# Recognition of a helix, loop and strand on an IrrE-like protein

An aspartate in the short loop between a helix and a strand marked the centre of this site on the IrrE N-terminal-like domain-containing protein from Peptococcus. In the starting antibody Fv, the first and third heavy-chain CDR loops converged on it, while the light chain met basic residues nearby.

Target: MYDAAAQQAISLARKLKNKYGDAESICIAKDIHILFTALSRGVTGLHVHTHRMHTIAIQKSLDPYLTRFILGHELGHYFMDKARNKLYIDPYISKNNYIERRADIFSAALILPEKIPEGFADYTSAQLARYYGVPTWTVDLIYKSYFF

Starting Fv: VH: QVQLQQSDAELVKPGASVKISCKASGYDFTGKAMHWVKQKPEQGLEWIGYIAPRSGSTKYNEKFKGKATLTADKSSSTAYMQLNSLTSEDSAVYFCKMGLFGYWGQGTTLTVSS VL: DIVMTQSQKFMSTSLGNRVSVTCKASQNIDYDLAWFQQKPGQSPKTLIYSAGSRYSGVPDRFTGSGSGTDFTLTINNVQSEDLAEYFCQQYYSNVLTFGGGTKLEIK

Modelled complex:
């Protein structure tokens, strides 16, 4: 159940990336406004929908790699949580904010190449995570067959 | 009060270049892509491309690659389109447009004299 | 490229009537369809996005419908200020394309 939802998030992210490009390109393709502004303490990003447009607000002055990851995370919510997409979500899987973890997986799948490039053959998952600016556990999950 | 103010009409000779400006006000210029569209009476509307002002990233319709170059100046909230190697086929009205569904500029008429 | 076809180039109607402007996509574009109005001598103005969502300030007599390949803009209770050309635009692909336009005449 949990692995199936993760695989659906990965597949969707890769489909969107192949069709539109990176997270910024996807926002442009869907007319999603990106707003960099001061947000409440501890908030790095959020998605706002009015009755005529979607806005992803991101905390200003963040590191560019973190910014890219947060943008992909909020796009994950846009595609998987708001539109009542066809992804199956078992309500009894994980109490650690399952929806948030799924959005992280989506973002990492947008950022990470589908296959590990030859130049990274000797990299650990932690080294790849640092290079791409994504959480290590997402690298472990997305490239599970390579590392495990 | 979103406003896109384009530069004045241009009359130019074949082979020249022109740079059309689009000054944005009333919204966060870096938050949406600026699109450019060509309109000819008999040929309708054609999408030229966009620029994302924050990153400088561009996307072009293949028909306009090499013809159009899109740039943006964040400090002046102004987008630019340069058209090169002009011919009579480039005579048209050119619009900038905020995002996919946003406001359109007033248009800039380009006449390439033959 | 996705070809957008508006089969009726011209339409004529009377004040108060209902008219429907059609737009057909050469392939499935889901709901990624916008409608624009261009009055004589003016720049285009957005009416509808996502096939059926009205843009800010657009009167509710303008409605959009359809999905996939067949889309319709319906103008109820046509007013004299509706004299314009109407264009559809798809944004399903990363290359935006427009329909050829439909000129609406009143009378």
């Amino acid at each position: 159940m949990y692995d199936a939802a993760a695989q659906q998030a990965i597949s969707l992210a890769r489909k969107l990336k192949n069709k539109y490009g990176d997270a910024e390109s996807i926002c442009i393709a869907k007319d999603i406004h990106i707003l960099f502004t001061a947000l409440s303490r501890g908030v790095t990003g959020l998605h706002v929908h009015t009755h005529r447009m979607h806005t992803i607000a991101i905390q200003k002055s963040l590191d560019p790699y973190l910014t890219r990851f947060i943008l992909g995370h909020e796009l994950g919510h846009y595609f998987m949580d708001k539109a009542r997409n066809k992804l199956y979500i078992d309500p009894y899987i994980s109490k650690n904010n399952y929806i948030e973890r799924r959005a992280d997986i989506f973002s990492a799948a947008l950022i990470l190449p589908e296959k590990i490039p030859e130049g990274f053959a000797d990299y650990t998952s932690a080294q790849l995570a640092r290079y791409y600016g994504v959480p290590t556990w997402t690298v472990d999950l997305i490239y599970k067959s390579y590392f495990f | 009060q979103v406003q896109l103010q384009q530069s004045d009409a241009e009359l130019v000779k074949p082979g020249a270049s022109v740079k059309i400006s689009c000054k944005a006000s009333g919204y966060d210029f870096t938050g949406k892509a600026m699109h450019w569209v060509k309109q000819k009476p008999e040929q309708g509307l054609e999408w030229i491309g966009y620029i994302a002002p924050r990153s400088g990233s561009t996307k072009y319709n293949e028909k306009f690659k090499g013809k159009a170059t899109l740039t943006a100046d964040k400090s002046s909230s102004t987008a630019y389109m340069q058209l090169n190697s002009l011919t009579s086929e480039d005579s048209a009205v050119y619009f900038c447009k905020m995002g996919l569904f946003g406001y359109w500029g007033q248009g800039t008429t380009l006449t390439v004299s033959s | 490229d996705i070809v957008m076809t508006q089969s009726q180039k011209f339409m004529s109607t009377s004040l108060g009537n209902r008219v429907s402007v059609t737009c057909k996509a050469s392939q499935n574009i889901d709901y990624d369809l916008a409608w624009f109005q261009q009055k004589p001598g003016q720049s285009p103005k957005t009416l509808i996005y996502s096939a059926g969502s009205r843009y800010s300030g657009v009167p509710d007599r303008f409605t959009g419908s359809g999905s996939g390949t067949d889309f319709t803009l319906t103008i109820n209770n046509v007013q004299s200020e509706d004299l314009a050309e109407y264009f559809c635009q798809q944004y399903y692909s990363n290359v935006l394309t427009f329909g050829g336009g439909t000129k609406l005449e009143i009378k």

All structures and outcomes came from computational prediction, with nothing measured at the bench. Binder residues carry H: or L: for the heavy or light chain, target residues have no prefix, and numbering is sequential along each chain. Each trial was built on and compared with the best design so far, called the reference.

## The central loop and its flanks

Trial 1, H:Gly31Val + H:Tyr50Trp + L:Tyr92Asp, came out ahead in the prediction. In CDR-L3, tyrosine had rested against Lys19 and made a backbone hydrogen bond to Tyr20; aspartate made backbone bonds to both and paired its charge with Lys19. In CDR-H2, the broader tryptophan ring covered Ser25 as well as Ile28 on the helix. The CDR-H1 valine only grazed the strand and lacked glycine's backbone bond to Ile34, while L:Ser56 lost its hold on Arg52. No substitution could be credited alone, and all three entered the reference.

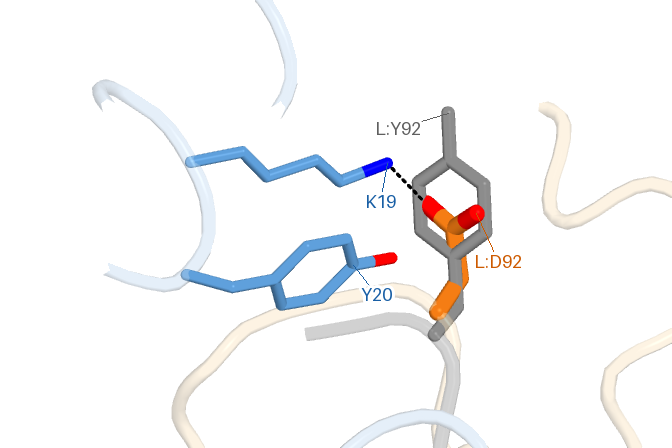
L:Tyr92Asp is shown with Lys19 and Tyr20, with the old side chain gray, the new one orange and target residues blue. Only one of the repeated predictions is pictured each time, with dashes for its possible hydrogen bonds; the text counts only contacts that most of the models share.

In trial 2, H:Lys32Asn outperformed the reference in silico by a wide margin and was carried forward. This CDR-H1 lysine had formed a salt bridge with Asp31, the central aspartate. Asparagine hydrogen-bonded to it instead and preserved the hydrogen bond and packing with His33, while the backbone bond between H:Val31 and Ile34 returned. A short amide probably let the loop settle against the strand, a fit worth more here than opposite charge.

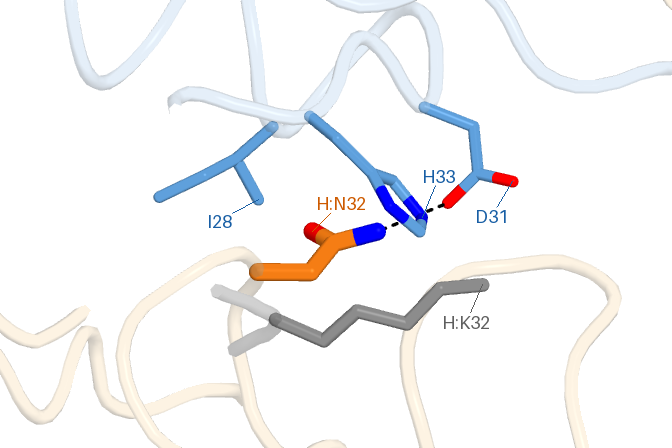
H:Lys32Asn is shown with Ile28, Asp31 and His33.

Trial 3 combined H:Val31Thr + H:Trp50Val + L:Asp92Leu and fell far behind in the prediction. The variant could not be placed reliably, so its contacts were unknown. It put a hydroxyl where valine had packed against His33, shrank the side chain covering Ser25 and Ile28, and removed the charge facing Lys19. Any of these might have contributed.

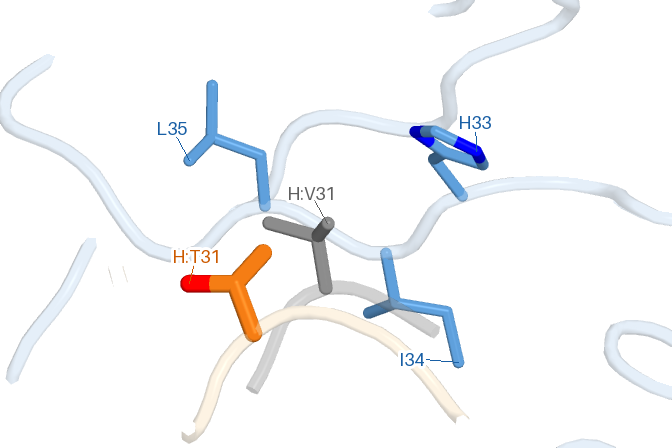
H:Val31Thr is overlaid on the reference pose beside His33, Ile34 and Leu35.

H:Ala33Val + H:Arg54Leu, trial 4, underperformed heavily in silico, with no dependable arrangement of the complex. In the reference, the CDR-H1 alanine lay against Ile28, and the CDR-H2 arginine rested on Phe36 while pairing with Glu24. Valine may have crowded the helix, and leucine could not supply the salt bridge, but these effects were not separated.

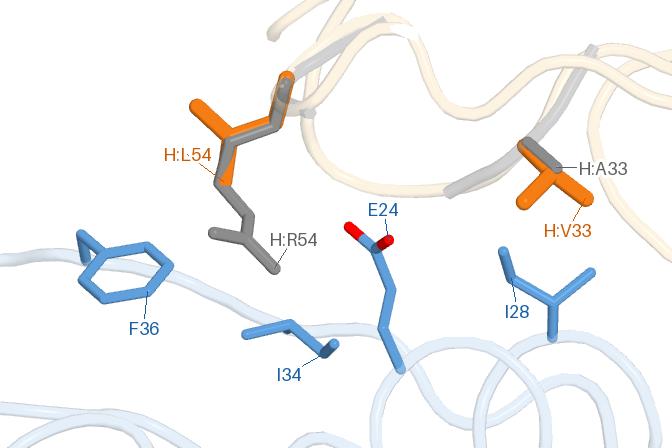
H:Ala33Val + H:Arg54Leu is overlaid on the reference pose with Glu24, Ile28, Ile34 and Phe36.

With H:Val31Asp + H:Asn32His, trial 5 came out far behind in the prediction. Aspartate only brushed Ile34 and Leu35, giving up valine's backbone bond and its packing against His33. Histidine still touched His33 but hydrogen-bonded to neither it nor Asp31. The H:Arg54 salt bridge to Glu24 and the L:Asn94 packing with Tyr20 also disappeared. A carboxylate probably suited the nonpolar strand residues poorly, and the ring apparently could not reproduce the amide's geometry.

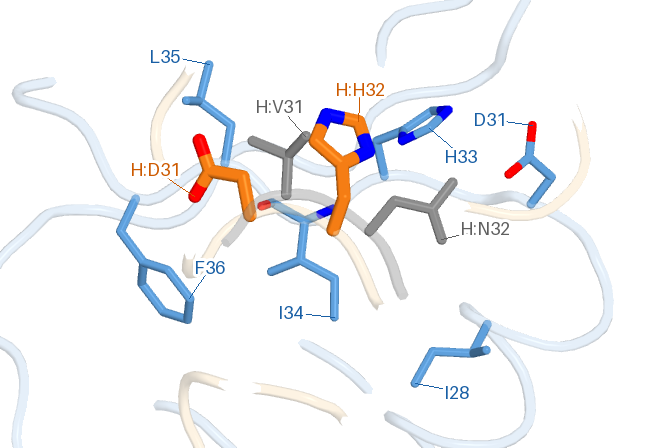
H:Val31Asp + H:Asn32His is shown with Ile28, Asp31 and His33 through Phe36.

## The charged rim

Trial 6 made the CDR-H2 substitution H:Ser57Tyr, which strongly underperformed in silico. Serine had made only glancing contact with Glu24, so lost interactions hardly explained the result, and the variant gave no trustworthy structure. A rigid aromatic ring may have been hard to accommodate near the acidic Asp22 and Glu24.

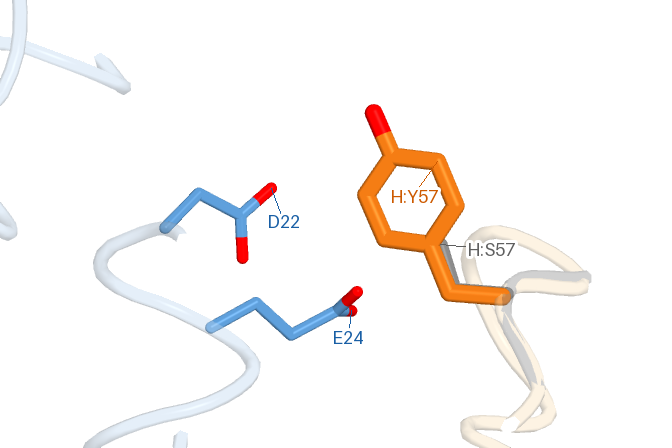
H:Ser57Tyr is overlaid on the reference pose near Asp22 and Glu24.

L:Asp92His left trial 7 far behind in the prediction. Aspartate had combined backbone hydrogen bonds to Lys19 and Tyr20 with a salt bridge to Lys19. Histidine is bulkier and offers no negative charge, a plausible cause, although the variant's placement was too uncertain to confirm it.

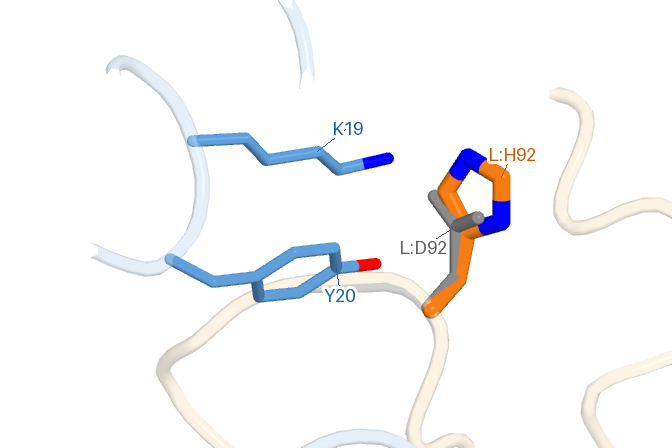
L:Asp92His is overlaid on the reference pose beside Lys19 and Tyr20.

In trial 8, L:Ser56Asn finished about level in the prediction and was not kept. The CDR-L2 serine had only skimmed Arg52, whereas asparagine lay against both His51 and Arg52. H:Leu100 also gained contact with Lys30. The additional packing brought no evident benefit.

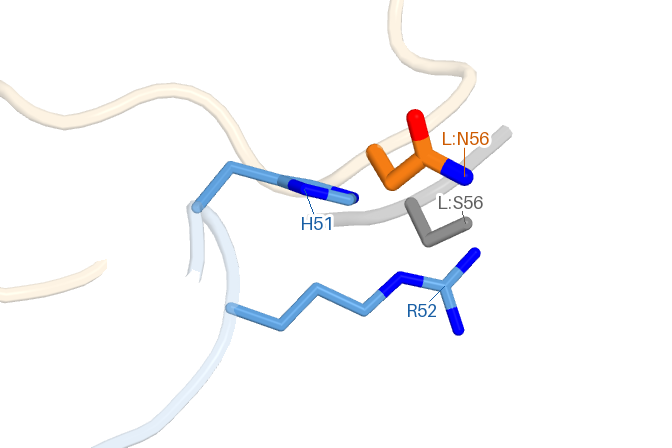
L:Ser56Asn is shown with His51 and Arg52.

## Along the helices and the strand

Trial 9, H:Asn32Arg + H:Trp50Tyr, underperformed in silico by a large margin. Arginine maintained the interactions with His33 but lost the hydrogen bond to Asp31 and formed no salt bridge in its place. Tyrosine covered Ile28 without reaching Ser25. Either substitution could have mattered, though the result agreed with the earlier preference for asparagine over a long, basic side chain.

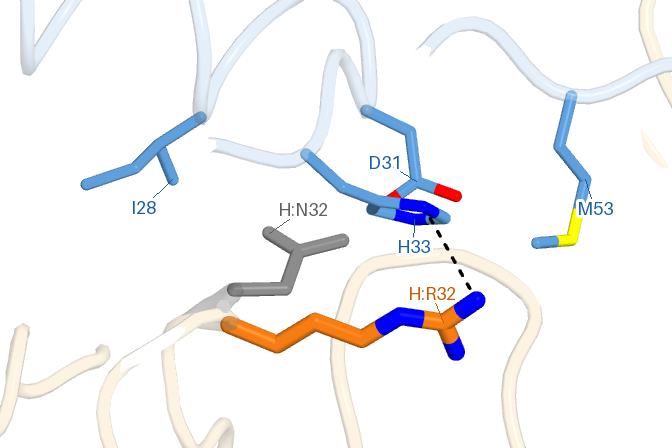
H:Asn32Arg is shown with Ile28, Asp31, His33 and Met53.

L:Asp92Ile, in trial 10, came out far behind in the prediction and yielded no reliable pose. A branched hydrocarbon could not replace aspartate's salt bridge to Lys19. Together with the histidine and leucine variants, this suggested a preference for a small acid. The charge was not essential for a modelled complex, however, since the starting tyrosine had packed against that lysine.

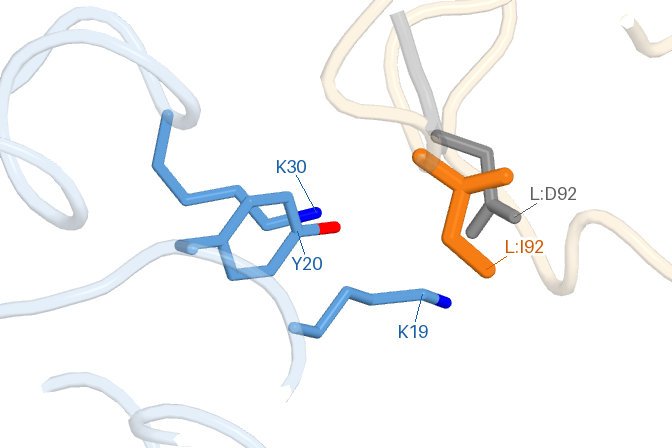
L:Asp92Ile is overlaid on the reference pose with Lys19, Tyr20 and Lys30.

Trial 11 paired H:Val31Phe + L:Tyr31Ile and underperformed in silico. Phenylalanine spread across His33, Ile34, Leu35, Met53 and Thr55, but the backbone bond to Ile34 was lost, as was the H:Arg54 salt bridge to Glu24. The ring may have gained surface at the expense of backbone alignment. Neither residue at the CDR-L1 position touched the target consistently, though an indirect effect remained possible.

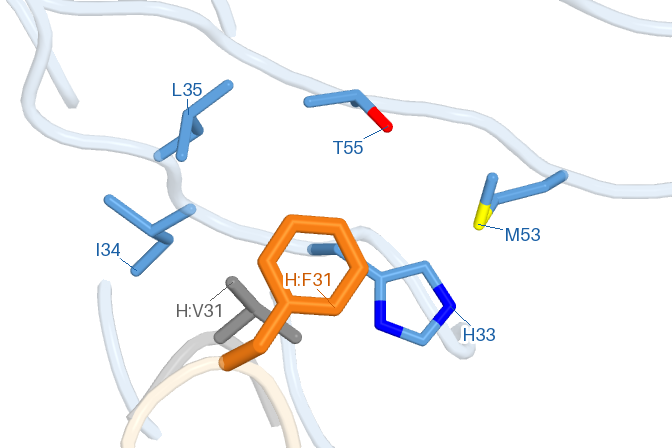
H:Val31Phe is shown with His33, Ile34, Leu35, Met53 and Thr55.

For trial 12, H:Ala52Thr + H:Leu100Ile + L:Ser93Gly, the prediction put the variant far behind. Threonine packed against Ile28, which alanine had only grazed. In CDR-H3, isoleucine retained leucine's interactions with Asp31 and reached Ala29, while H:Phe101 gained a backbone bond to Asp31. Against this, glycine lost serine's light touch on Lys19, H:Trp50 left Ser25, and L:Asn94 no longer packed with Tyr20. These mixed changes did not explain so large a decline.

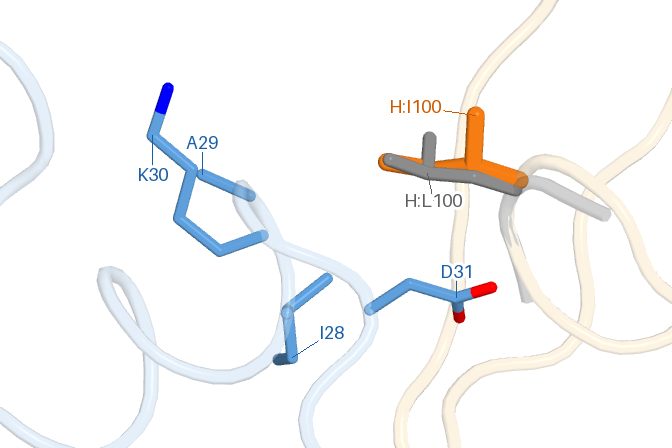
H:Leu100Ile is shown with Ile28, Ala29, Lys30 and Asp31.

## From the edge of the site to its centre

In trial 13, H:Ser57Lys + L:Asn94Pro outperformed the reference in silico and replaced it. Where serine had merely brushed Glu24, lysine reached Asp22 and formed a salt bridge. Its flexible, positive side chain probably suited this acidic patch better than tyrosine had. In CDR-L3, proline gave up asparagine's hydrogen bond to the Lys19 backbone but packed against Lys19 as well as Tyr20. H:Val31 gained contact with Leu35, and H:Arg54 lost its pairing with Glu24. The benefit could not be assigned to either substitution alone.

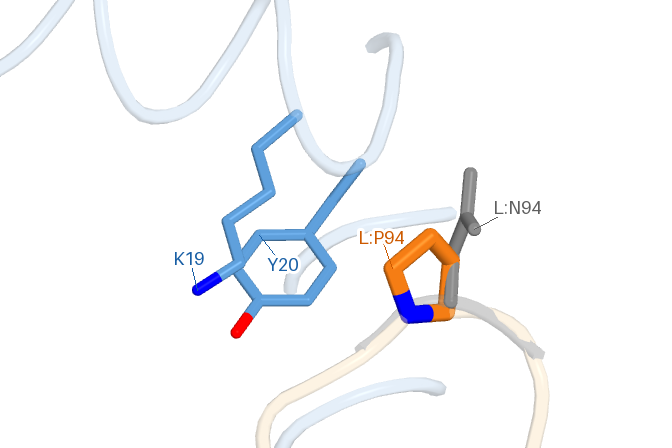
L:Asn94Pro is shown with Lys19 and Tyr20.

H:Asp28Asn, trial 14, left the prediction essentially unchanged and was not adopted. Acid and amide alike sat at the fringe of Leu35, suggesting that charge mattered little at this CDR-H1 position.

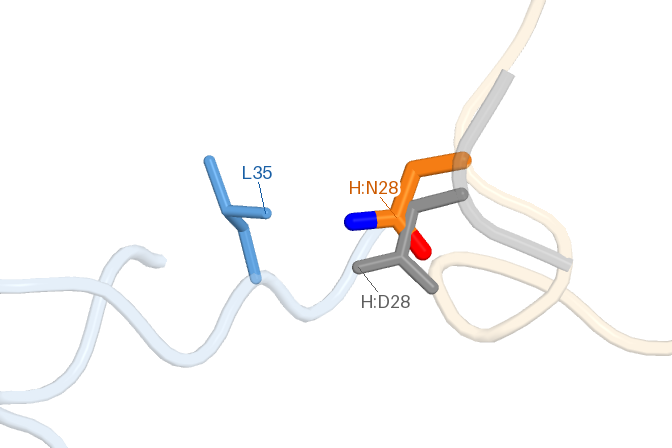
H:Asp28Asn is shown beside Leu35.

Trial 15 introduced L:Tyr55Phe and roughly tied in silico, so the reference stood. Neither ring made lasting contact with the target, and the hydroxyl at this CDR-L2 position appeared dispensable.

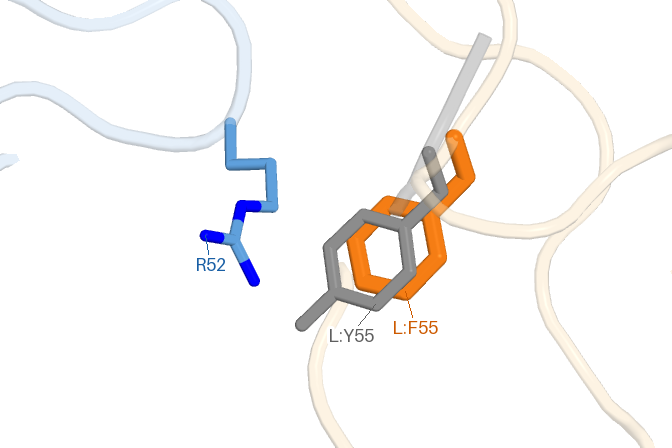
L:Tyr55Phe is shown with Arg52.

With H:Val31Leu + H:Ala33Val + H:Gly99Gln, trial 16 came out far behind in the prediction. Leucine lay farther along the strand, on Leu35 and Phe36, without the backbone bond to Ile34. H:Val33 touched Ile28 as alanine had. The CDR-H3 glutamine, replacing a glycine that skimmed Asp31, packed against His33 and hydrogen-bonded to it, while H:Asn32 lost its interactions with Asp31 and His33. Glutamine may have displaced the asparagine, or the larger CDR-H1 neighbours may have shifted it.

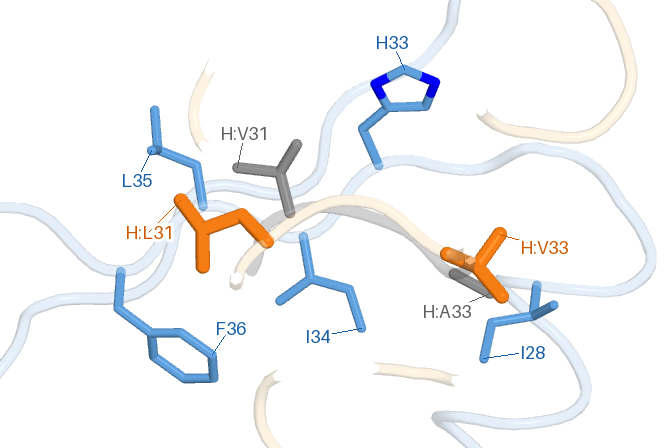
H:Val31Leu + H:Ala33Val is shown with Ile28 and His33 through Phe36.

## The whole interface

The best design was that of trial 13, carrying H:Gly31Val + H:Lys32Asn + H:Tyr50Trp + H:Ser57Lys + L:Tyr92Asp + L:Asn94Pro. It far outperformed the starting Fv in silico, and its interface was predicted with confidence.

Final Fv: VH: QVQLQQSDAELVKPGASVKISCKASGYDFTVNAMHWVKQKPEQGLEWIGWIAPRSGKTKYNEKFKGKATLTADKSSSTAYMQLNSLTSEDSAVYFCKMGLFGYWGQGTTLTVSS VL: DIVMTQSQKFMSTSLGNRVSVTCKASQNIDYDLAWFQQKPGQSPKTLIYSAGSRYSGVPDRFTGSGSGTDFTLTINNVQSEDLAEYFCQQYDSPVLTFGGGTKLEIK

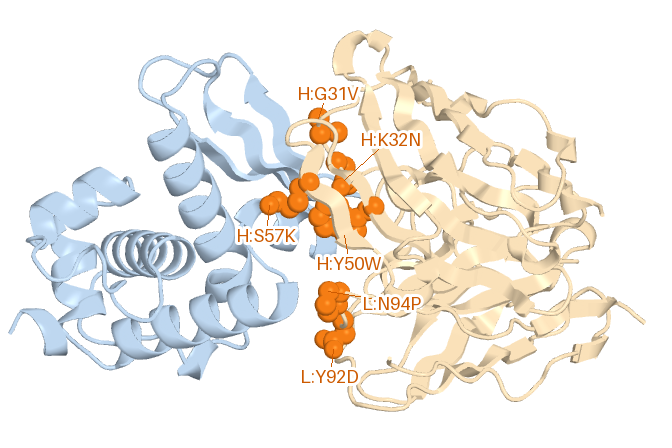
The final complex is shown with the target pale blue, the binder pale orange and side chains that differ from the start as orange spheres.

The predictions most clearly favored a short amide at H:32, hydrogen-bonded to Asp31 and His33, and a small acid at L:92, facing Lys19. Evidence from combined substitutions supported valine at H:31 with its backbone paired to Ile34, tryptophan at H:50 over Ser25 and Ile28, lysine at H:57 near Asp22, and proline at L:94. Around these, H:Ala33 stayed against Ile28, H:Leu100 and H:Phe101 against Asp31, and L:Asp32 paired with Lys30.

The predictions disfavored lysine at H:32, tyrosine at H:57, and histidine or isoleucine at L:92. Combinations that put larger or more polar residues in place of H:Val31, or enlarged H:Asn32 or H:Ala33, also fell behind. Overall, they favored a compact, hydrogen-bonded fit at the centre and complementary charges at the rim, while extra contact alone did not ensure better predicted binding.